# Side-chain swaps in an antibody against the LytS GAF domain

The target was the GAF domain of sensor protein LytS from Streptococcus agalactiae serotype III.

Target sequence (residues unprefixed): LTPQSARSVCEIIKRHTNFDAVGLTDRSNVLAHIGVGHDHHIAGQPVKTDLSKSVIFDGEPRIAQDKAAISCPDHNCQLNSAIVVPLKINDKTVGALKMYFAGDKTMSEVEENLVLGLAQIFSGQ

Starting antibody Fv (heavy H: and light L:, each numbered sequentially): VH: QVQLVQSGAEVKKPGSSVKVSCKASGGTSLFQAISWVRQAPGQGLEYLGWIMFSFGTTKYNEKFKGRVTITADKSTSTAYMELSSLRSEDTAVYYCARLLSFVVSASNDDAYWGQGTMVTVSS VL: DVVMTQSPLSLPVTLGQPASISCRSSQSLLLDFEGDVLYWFQQRPGQSPRRLIYKASFRDSGVPDRFSGSGSGTDFTLKISRVEAEDVGVYYCMQDLRGLITFGQGTKLEIK

Co-folded model of the target and the binder:
Amino acid sequence: LTPQSARSVCEIIKRHTNFDAVGLTDRSNVLAHIGVGHDHHIAGQPVKTDLSKSVIFDGEPRIAQDKAAISCPDHNCQLNSAIVVPLKINDKTVGALKMYFAGDKTMSEVEENLVLGLAQIFSGQ
Amino acid sequence: QVQLVQSGAEVKKPGSSVKVSCKASGGTSLFQAISWVRQAPGQGLEYLGWIMFSFGTTKYNEKFKGRVTITADKSTSTAYMELSSLRSEDTAVYYCARLLSFVVSASNDDAYWGQGTMVTVSS
Amino acid sequence: DVVMTQSPLSLPVTLGQPASISCRSSQSLLLDFEGDVLYWFQQRPGQSPRRLIYKASFRDSGVPDRFSGSGSGTDFTLKISRVEAEDVGVYYCMQDLRGLITFGQGTKLEIK
């Protein structure tokens, strides 16, 4: 998965969903981030949030339901909720897929099921 | 407010299996996990494993490998633990509990335990 | 396999006096991104366990402030500043590193 292909995947997901941001990482670095927060979630930079580090470490998904739980180091970050899921090849975590809302939107079971389906598709690649 | 309600006590013969249910009420989310812990009379807590409802992810204590199966039914918010090839040493109270949370928030995640299910294995 | 070792296993305490329970882990429980994945539980006679302390030092809501947790890495302590009659029971430490939970053996606290 290259930064170019990661960007294209994030753009497609962002366009066809109500998420305000979509990101992809490998185990160490941001590969792409489209939408809200693109100015401080930069391709090539290290994964910074505790949320994403936890998912990469144990290979289990997380949902963050407020800004403090996302723990973005940028104090002006507008992202308020996130679902982060591991991307696995042969049961090994190779990265993460991240979806966000800004503003007063909240994650519901609809968004959780969508993310589950997307994670399964990417893990098959 | 989450409550974990378990099925009733069981008396089993050696060599048989038991399946204990644990119904989570009060808004269990897809990212919640249910853990299973047992306690033999006069003994400490022993972990069996856990399951996350939506993803079906399980992890097991290696000691019980091959004898324990943990499953879940999302539509009823119910987790199940089945222990096979029962022995007298498996006599214990079996608890379900929410000990792991994959929902991250600014506030503390609460831990909840079911009331326990006594399983007695005797001839 | 992370082994959790508690001491003492039996703790008789005079009412009103402090109590201290040690828990040692065979591996470090400190994660830079999550803190110490160490928890303390109380089980009163005839009851299900309840959590007192999460992430080594944070008190759950509704837990009296006479309970405190400290330590990091491999050595952890639960303290009760003044033991009350309702504190009788068994105390367990627990770890959840990589979701592979293990418990300490338990410490039985009794009023002497």

All structures and outcomes were computed rather than measured, by scoring one predicted interface against another.

1. The first swap was L:F33N, at a phenylalanine that lay against target residues D50, K53, S54 and F57. The result scored level with the start, which remained the baseline. The pose shifted and the asparagine hydrogen-bonded to the backbone of A69, perhaps offsetting the lost packing.

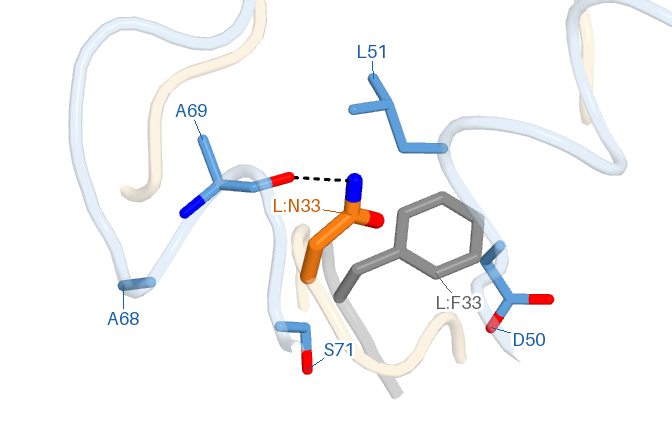
L:F33N near D50, L51 and A69, with the old binder laid onto the new pose (old side chain gray, new orange, target blue). Each close-up shows one of several predicted models, with close polar atoms joined by dashes; the text counts only contacts that most of the models share.

2. Next came H:M52R/L:L31Y, where the methionine had touched P61 and the leucine F57. The pair was predicted to improve binding slightly and became the baseline. The arginine kept the P61 packing, hydrogen-bonded to that residue's backbone and formed a salt bridge with E60, while the tyrosine stayed on F57. Charge pairing seemed the likelier cause, though this step did not separate the swaps.

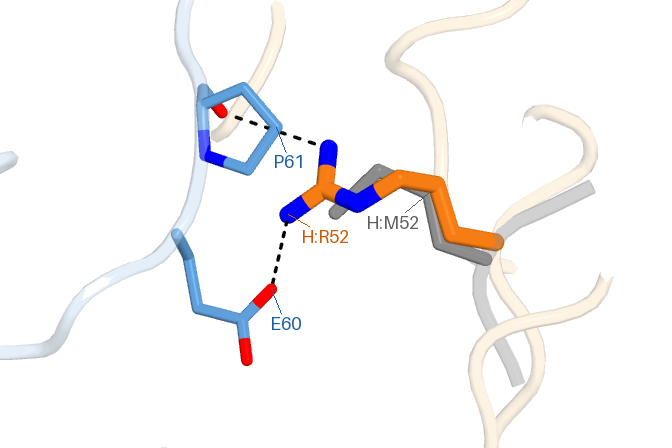
H:M52R with target E60 and P61.

3. L:E34H replaced a glutamate that hydrogen-bonded to S54 and paired with R62, but sat near the like-charged D58. Predicted binding was about the same, and the baseline stayed. Histidine kept the S54 bond, and losing both an attraction and a repulsion may have balanced out.

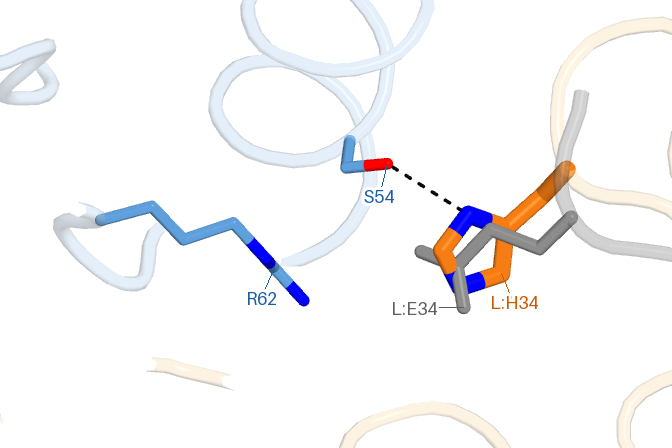
L:E34H with target S54 and R62.

4. In H:S54M/H:F55M/H:F102D, the first two positions had touched L116, with H:F55 also reaching Q120. H:F102 had rested on E60 and R62 while bonding backbone to backbone with I63. The variant scored far below the baseline and was dropped. It could not be placed reliably, so contacts offered no explanation, although trading a ring for a negative charge beside E60 was a plausible liability.

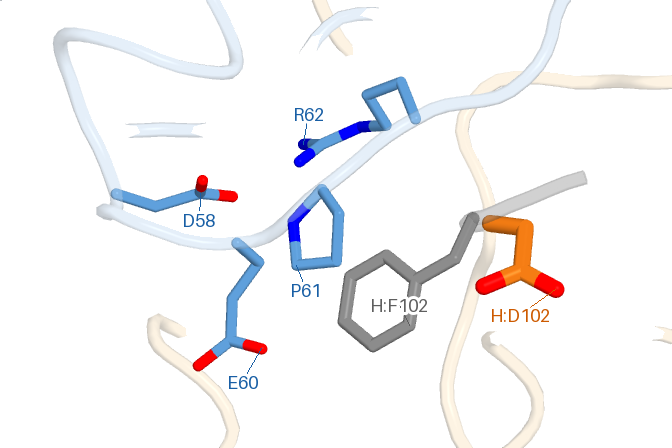
H:F102D with target D58, E60, P61 and R62.

5. H:S101E/H:F102L/H:V104W altered CDR-H3, where H:S101 had grazed R62, H:F102 had covered E60 and R62, and H:V104 had touched A69. The set was computed to be unfavorable and was not kept. Backbone bonds to I63 and Q65 survived, the glutamate's backbone bonded to R62, and the tryptophan reached D50, L51, S54 and R62. Leucine, however, lost the ring's packing, which may have outweighed those gains.

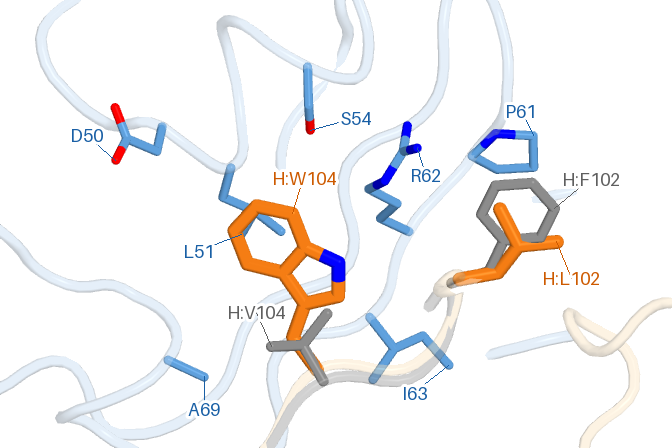
H:F102L/H:V104W with target D50, L51, S54, R62 and I63.

6. H:R52W/L:Y31F/L:F33I changed the arginine that held E60 and P61, the tyrosine on F57, and the phenylalanine on K53, S54 and F57. It was predicted to impair binding greatly and was discarded. No dependable pose emerged. Tryptophan could not supply the E60 salt bridge and might have crowded the site, but no swap could be singled out.

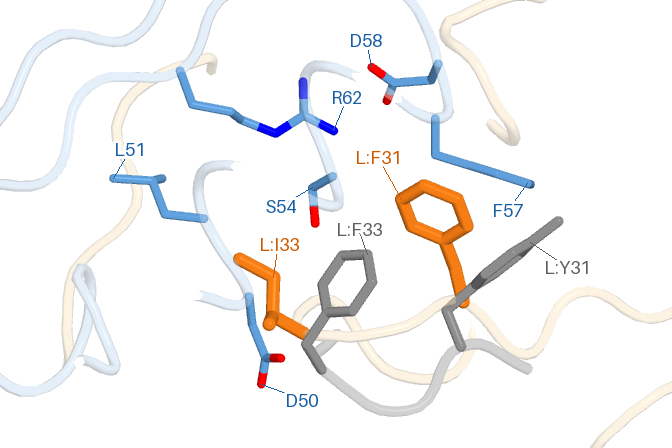
L:Y31F/L:F33I near target S54 and F57, with the old binder laid onto the new pose.

7. L:G99N added a side chain in CDR-L3, where glycine had made no lasting contact with the target. The variant was superior by the score and became the baseline. The asparagine hydrogen-bonded to D58, at the end of the helical stretch carrying F57. Its amide probably helped by engaging that acid without disturbing other contacts.

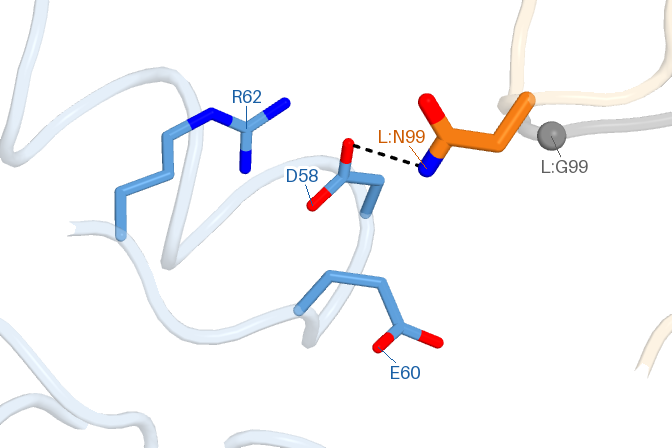
L:G99N with target D58, E60 and R62.

8. H:F31M/L:F33H replaced two phenylalanines. H:F31 had nestled among P61, R62, I63, I83, V85, E112 and L116, and L:F33 against K53, S54 and F57. The score hardly moved, so the baseline stood. Methionine retained P61, R62, I63 and L116, and histidine kept its predecessor's partners, suggesting that neither site strictly required phenylalanine.

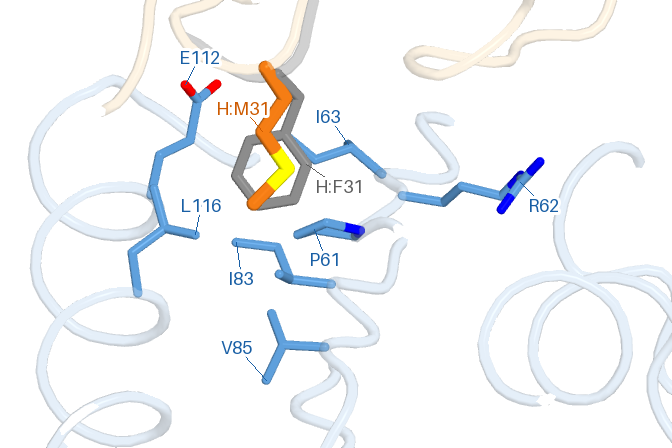
H:F31M with target P61, I63, I83 and L116.

9. Before H:L30I/H:A106S/L:E34Y, the leucine had contacted E109 and E112, the alanine's backbone had bonded to D66, and the glutamate had bonded to S54. The combination was computed to be neutral and was set aside. Isoleucine lay along E112, N113 and L116, serine added a hydrogen bond to D66, and tyrosine touched D50 and S54. H:F31 lost V85 and L116, so gains and losses may have cancelled.

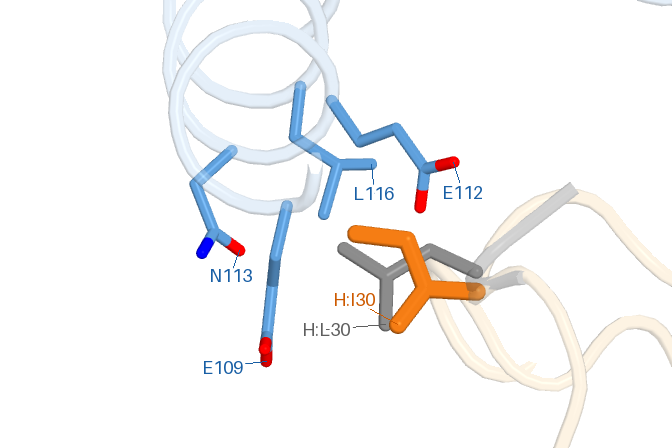
H:L30I with target E109, E112, N113 and L116.

10. H:F31W/H:S107H enlarged the ring in the largely hydrophobic patch around P61, I63 and I83, and replaced a serine that only brushed D66. It scored about even with the baseline, which was retained. Tryptophan kept most of the packing and hydrogen-bonded to E112, while histidine found no stable partner. H:S29 and H:L30 lost their own bonds to E112, possibly erasing any benefit.

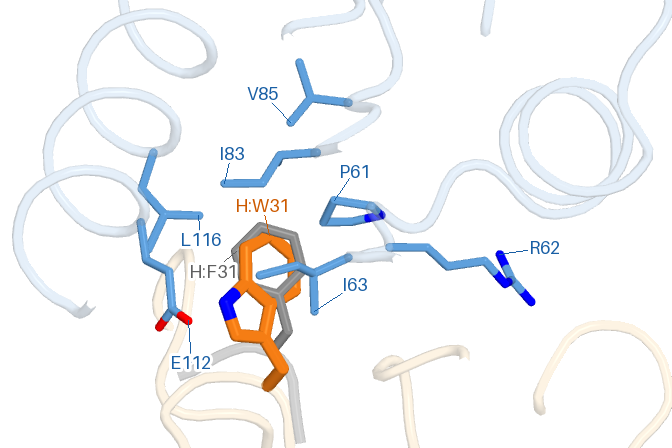
H:F31W with target P61, I63, I83 and E112.

11. H:F31M/H:S105A/L:F33K changed that same ring, a serine skimming Q65, D66 and A69, and the ring on K53, S54 and F57. The variant was inferior by the score and was dropped. Methionine still occupied the patch and alanine remained peripheral, but lysine made no consistent contact. Since H:F31M had been tolerated in step 8, suspicion fell on the lysine, perhaps repelled by K53.

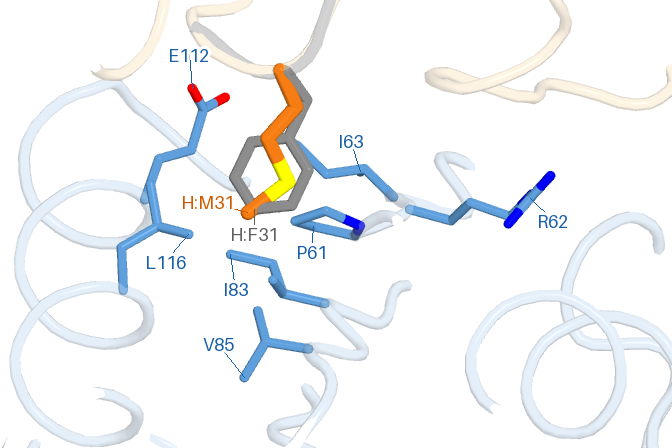
H:F31M with target P61, R62, I63, I83 and L116.

12. H:F102Q/L:E34Y removed the ring lying over E60 and R62 and the glutamate bonded to S54. The pair was computed to be highly unfavorable and was not adopted. Glutamine kept only the backbone bond to I63, while tyrosine touched S54 and F57. Because L:E34Y had been part of a neutral set in step 9, loss of the H:F102 packing was the more probable cause.

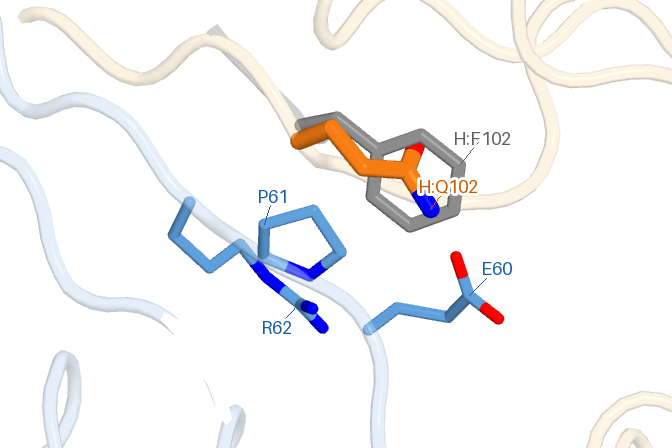
H:F102Q with target E60, P61 and R62.

13. L:Y31L returned the tyrosine on F57 to leucine. It scored slightly above the baseline and replaced it. Leucine also leaned on F57, and nearby L:F33 gained contact with D50, so the smaller side chain may have let the loop settle better. This also pointed to H:M52R as the useful half of step 2.

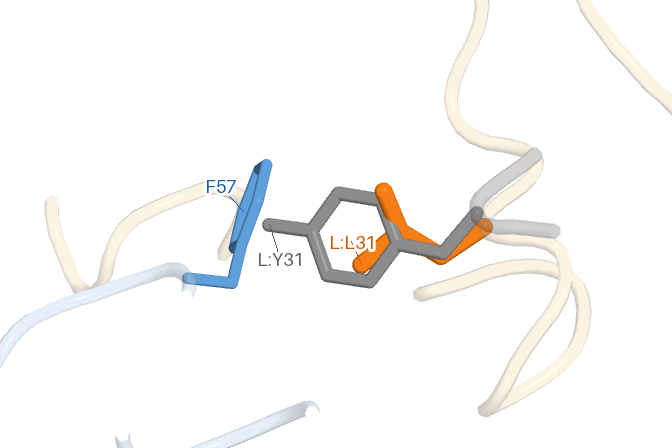
L:Y31L with target F57.

14. L:R98E reversed the charge of an arginine that lay against F57 and hydrogen-bonded to its backbone. Predicted binding was essentially unchanged, and the arginine stayed. Glutamate lost the bond but kept the packing, which suggested that neither the bond nor the positive charge mattered much.

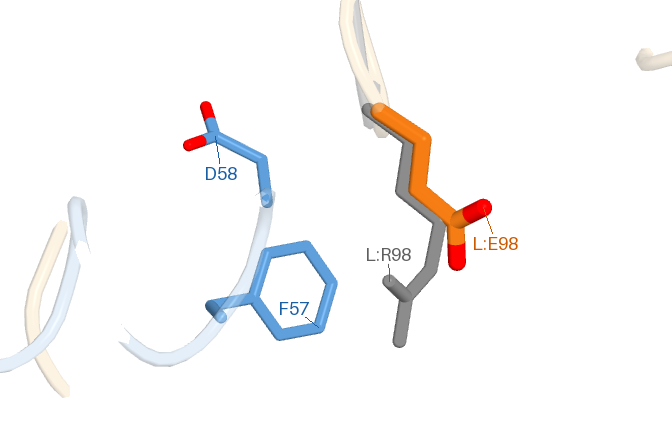
L:R98E with target F57 and D58.

15. H:F102W put a larger ring in place of the one on E60 and R62. This swap was predicted to impair binding and was rejected. Tryptophan kept the same partners and the I63 backbone bond, so its own contacts did not explain the drop. Elsewhere, H:S29 and H:L30 lost their bonds to E112, hinting that the extra bulk had nudged the heavy chain.

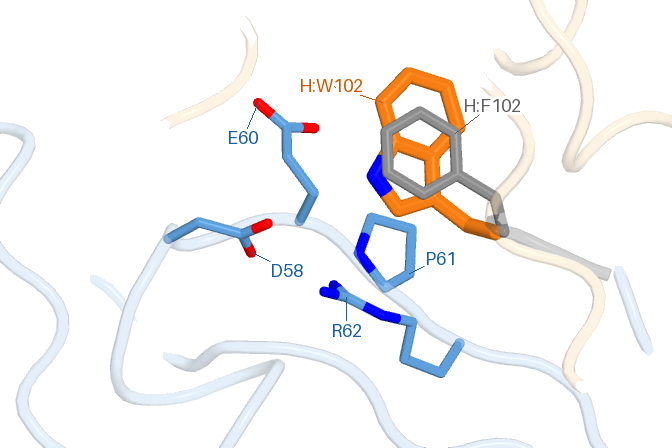
H:F102W with target D58, E60, P61 and R62.

16. H:F55Y added a hydroxyl to the CDR-H2 ring that touched the helical residues L116 and Q120. The variant roughly tied with the baseline and was not carried forward. Tyrosine met the same residues without forming a hydrogen bond, so the hydroxyl apparently had little to offer.

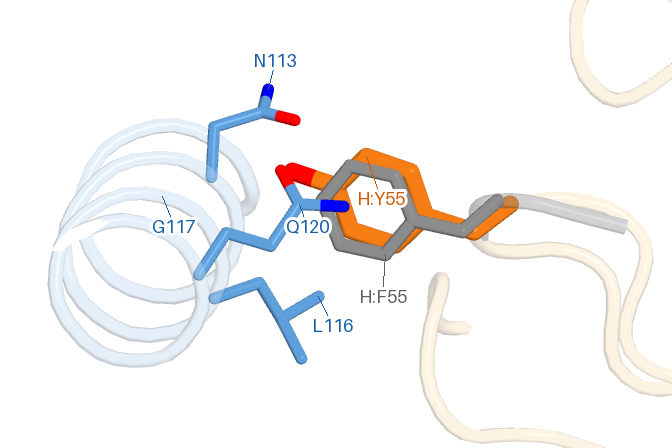
H:F55Y with target L116 and Q120.

17. H:L30I/H:T57S/L:E34Y changed a leucine on E109, E112 and N113, a threonine just reaching E60, and the glutamate bonded to S54. The set was slightly superior by the score and became the baseline. Isoleucine contacted M107, E112 and L116, serine hydrogen-bonded to E60, and tyrosine merely grazed S54. H:F55 also gained P61, V115 and A119. The other two swaps had appeared in neutral step 9, making H:T57S a plausible contributor, though it was never tested alone.

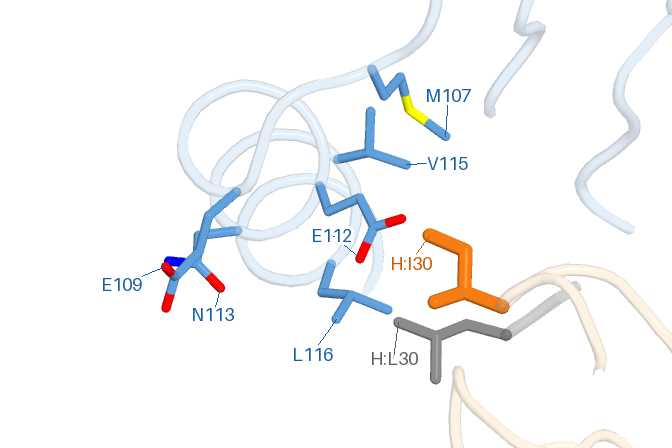
H:L30I with target M107, E112 and L116.

18. In H:V103I/H:A106S/L:L31Y, the valine had touched I63 and Q65, the alanine's backbone had bonded to D66, and the leucine had rested on F57. The computed effect was negligible, and the baseline held. Isoleucine and tyrosine kept those partners, and serine added a bond to D66. L:F33 and L:L97 both lost F57, which may have offset that gain.

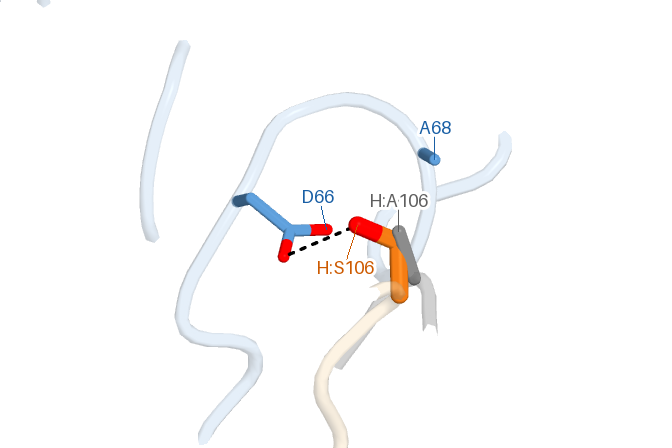
H:A106S with target D66 and A68.

The best design overall came from step 17. It carried H:L30I/H:M52R/H:T57S/L:E34Y/L:G99N, scored far above the start and had a confidently predicted interface.

Final sequence: VH: QVQLVQSGAEVKKPGSSVKVSCKASGGTSIFQAISWVRQAPGQGLEYLGWIRFSFGSTKYNEKFKGRVTITADKSTSTAYMELSSLRSEDTAVYYCARLLSFVVSASNDDAYWGQGTMVTVSS VL: DVVMTQSPLSLPVTLGQPASISCRSSQSLLLDFYGDVLYWFQQRPGQSPRRLIYKASFRDSGVPDRFSGSGSGTDFTLKISRVEAEDVGVYYCMQDLRNLITFGQGTKLEIK

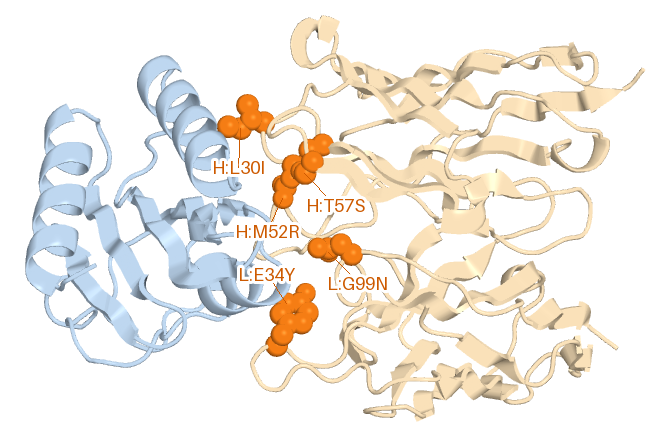
The final complex, with the target pale blue, the binder pale orange and side chains that differ from the start as orange spheres.

Against this target, the predictions favored a CDR-H3 whose backbone paired with I63 and Q65 through H:F102 and H:V104, with phenylalanine covering E60 and R62. Every variant replacing H:F102 scored lower, although only tryptophan was tested alone. They also favored polar partners for the target's acids: arginine at H:52 and possibly serine at H:57 for E60, and asparagine at L:99 for D58.

On either side, the models favored hydrophobic packing. H:I30, H:F31 and H:F55 covered the surface from P61 and I63 to the L116 helix, with methionine or tryptophan apparently tolerated at H:31 and tyrosine at H:55. The light chain gathered around F57, where leucine was slightly preferred to tyrosine at L:31. The choices to avoid were replacing H:F102 and, less certainly, placing tryptophan at H:52 or lysine at L:33. Extra hydrogen bonds to D66 came with no net predicted gain.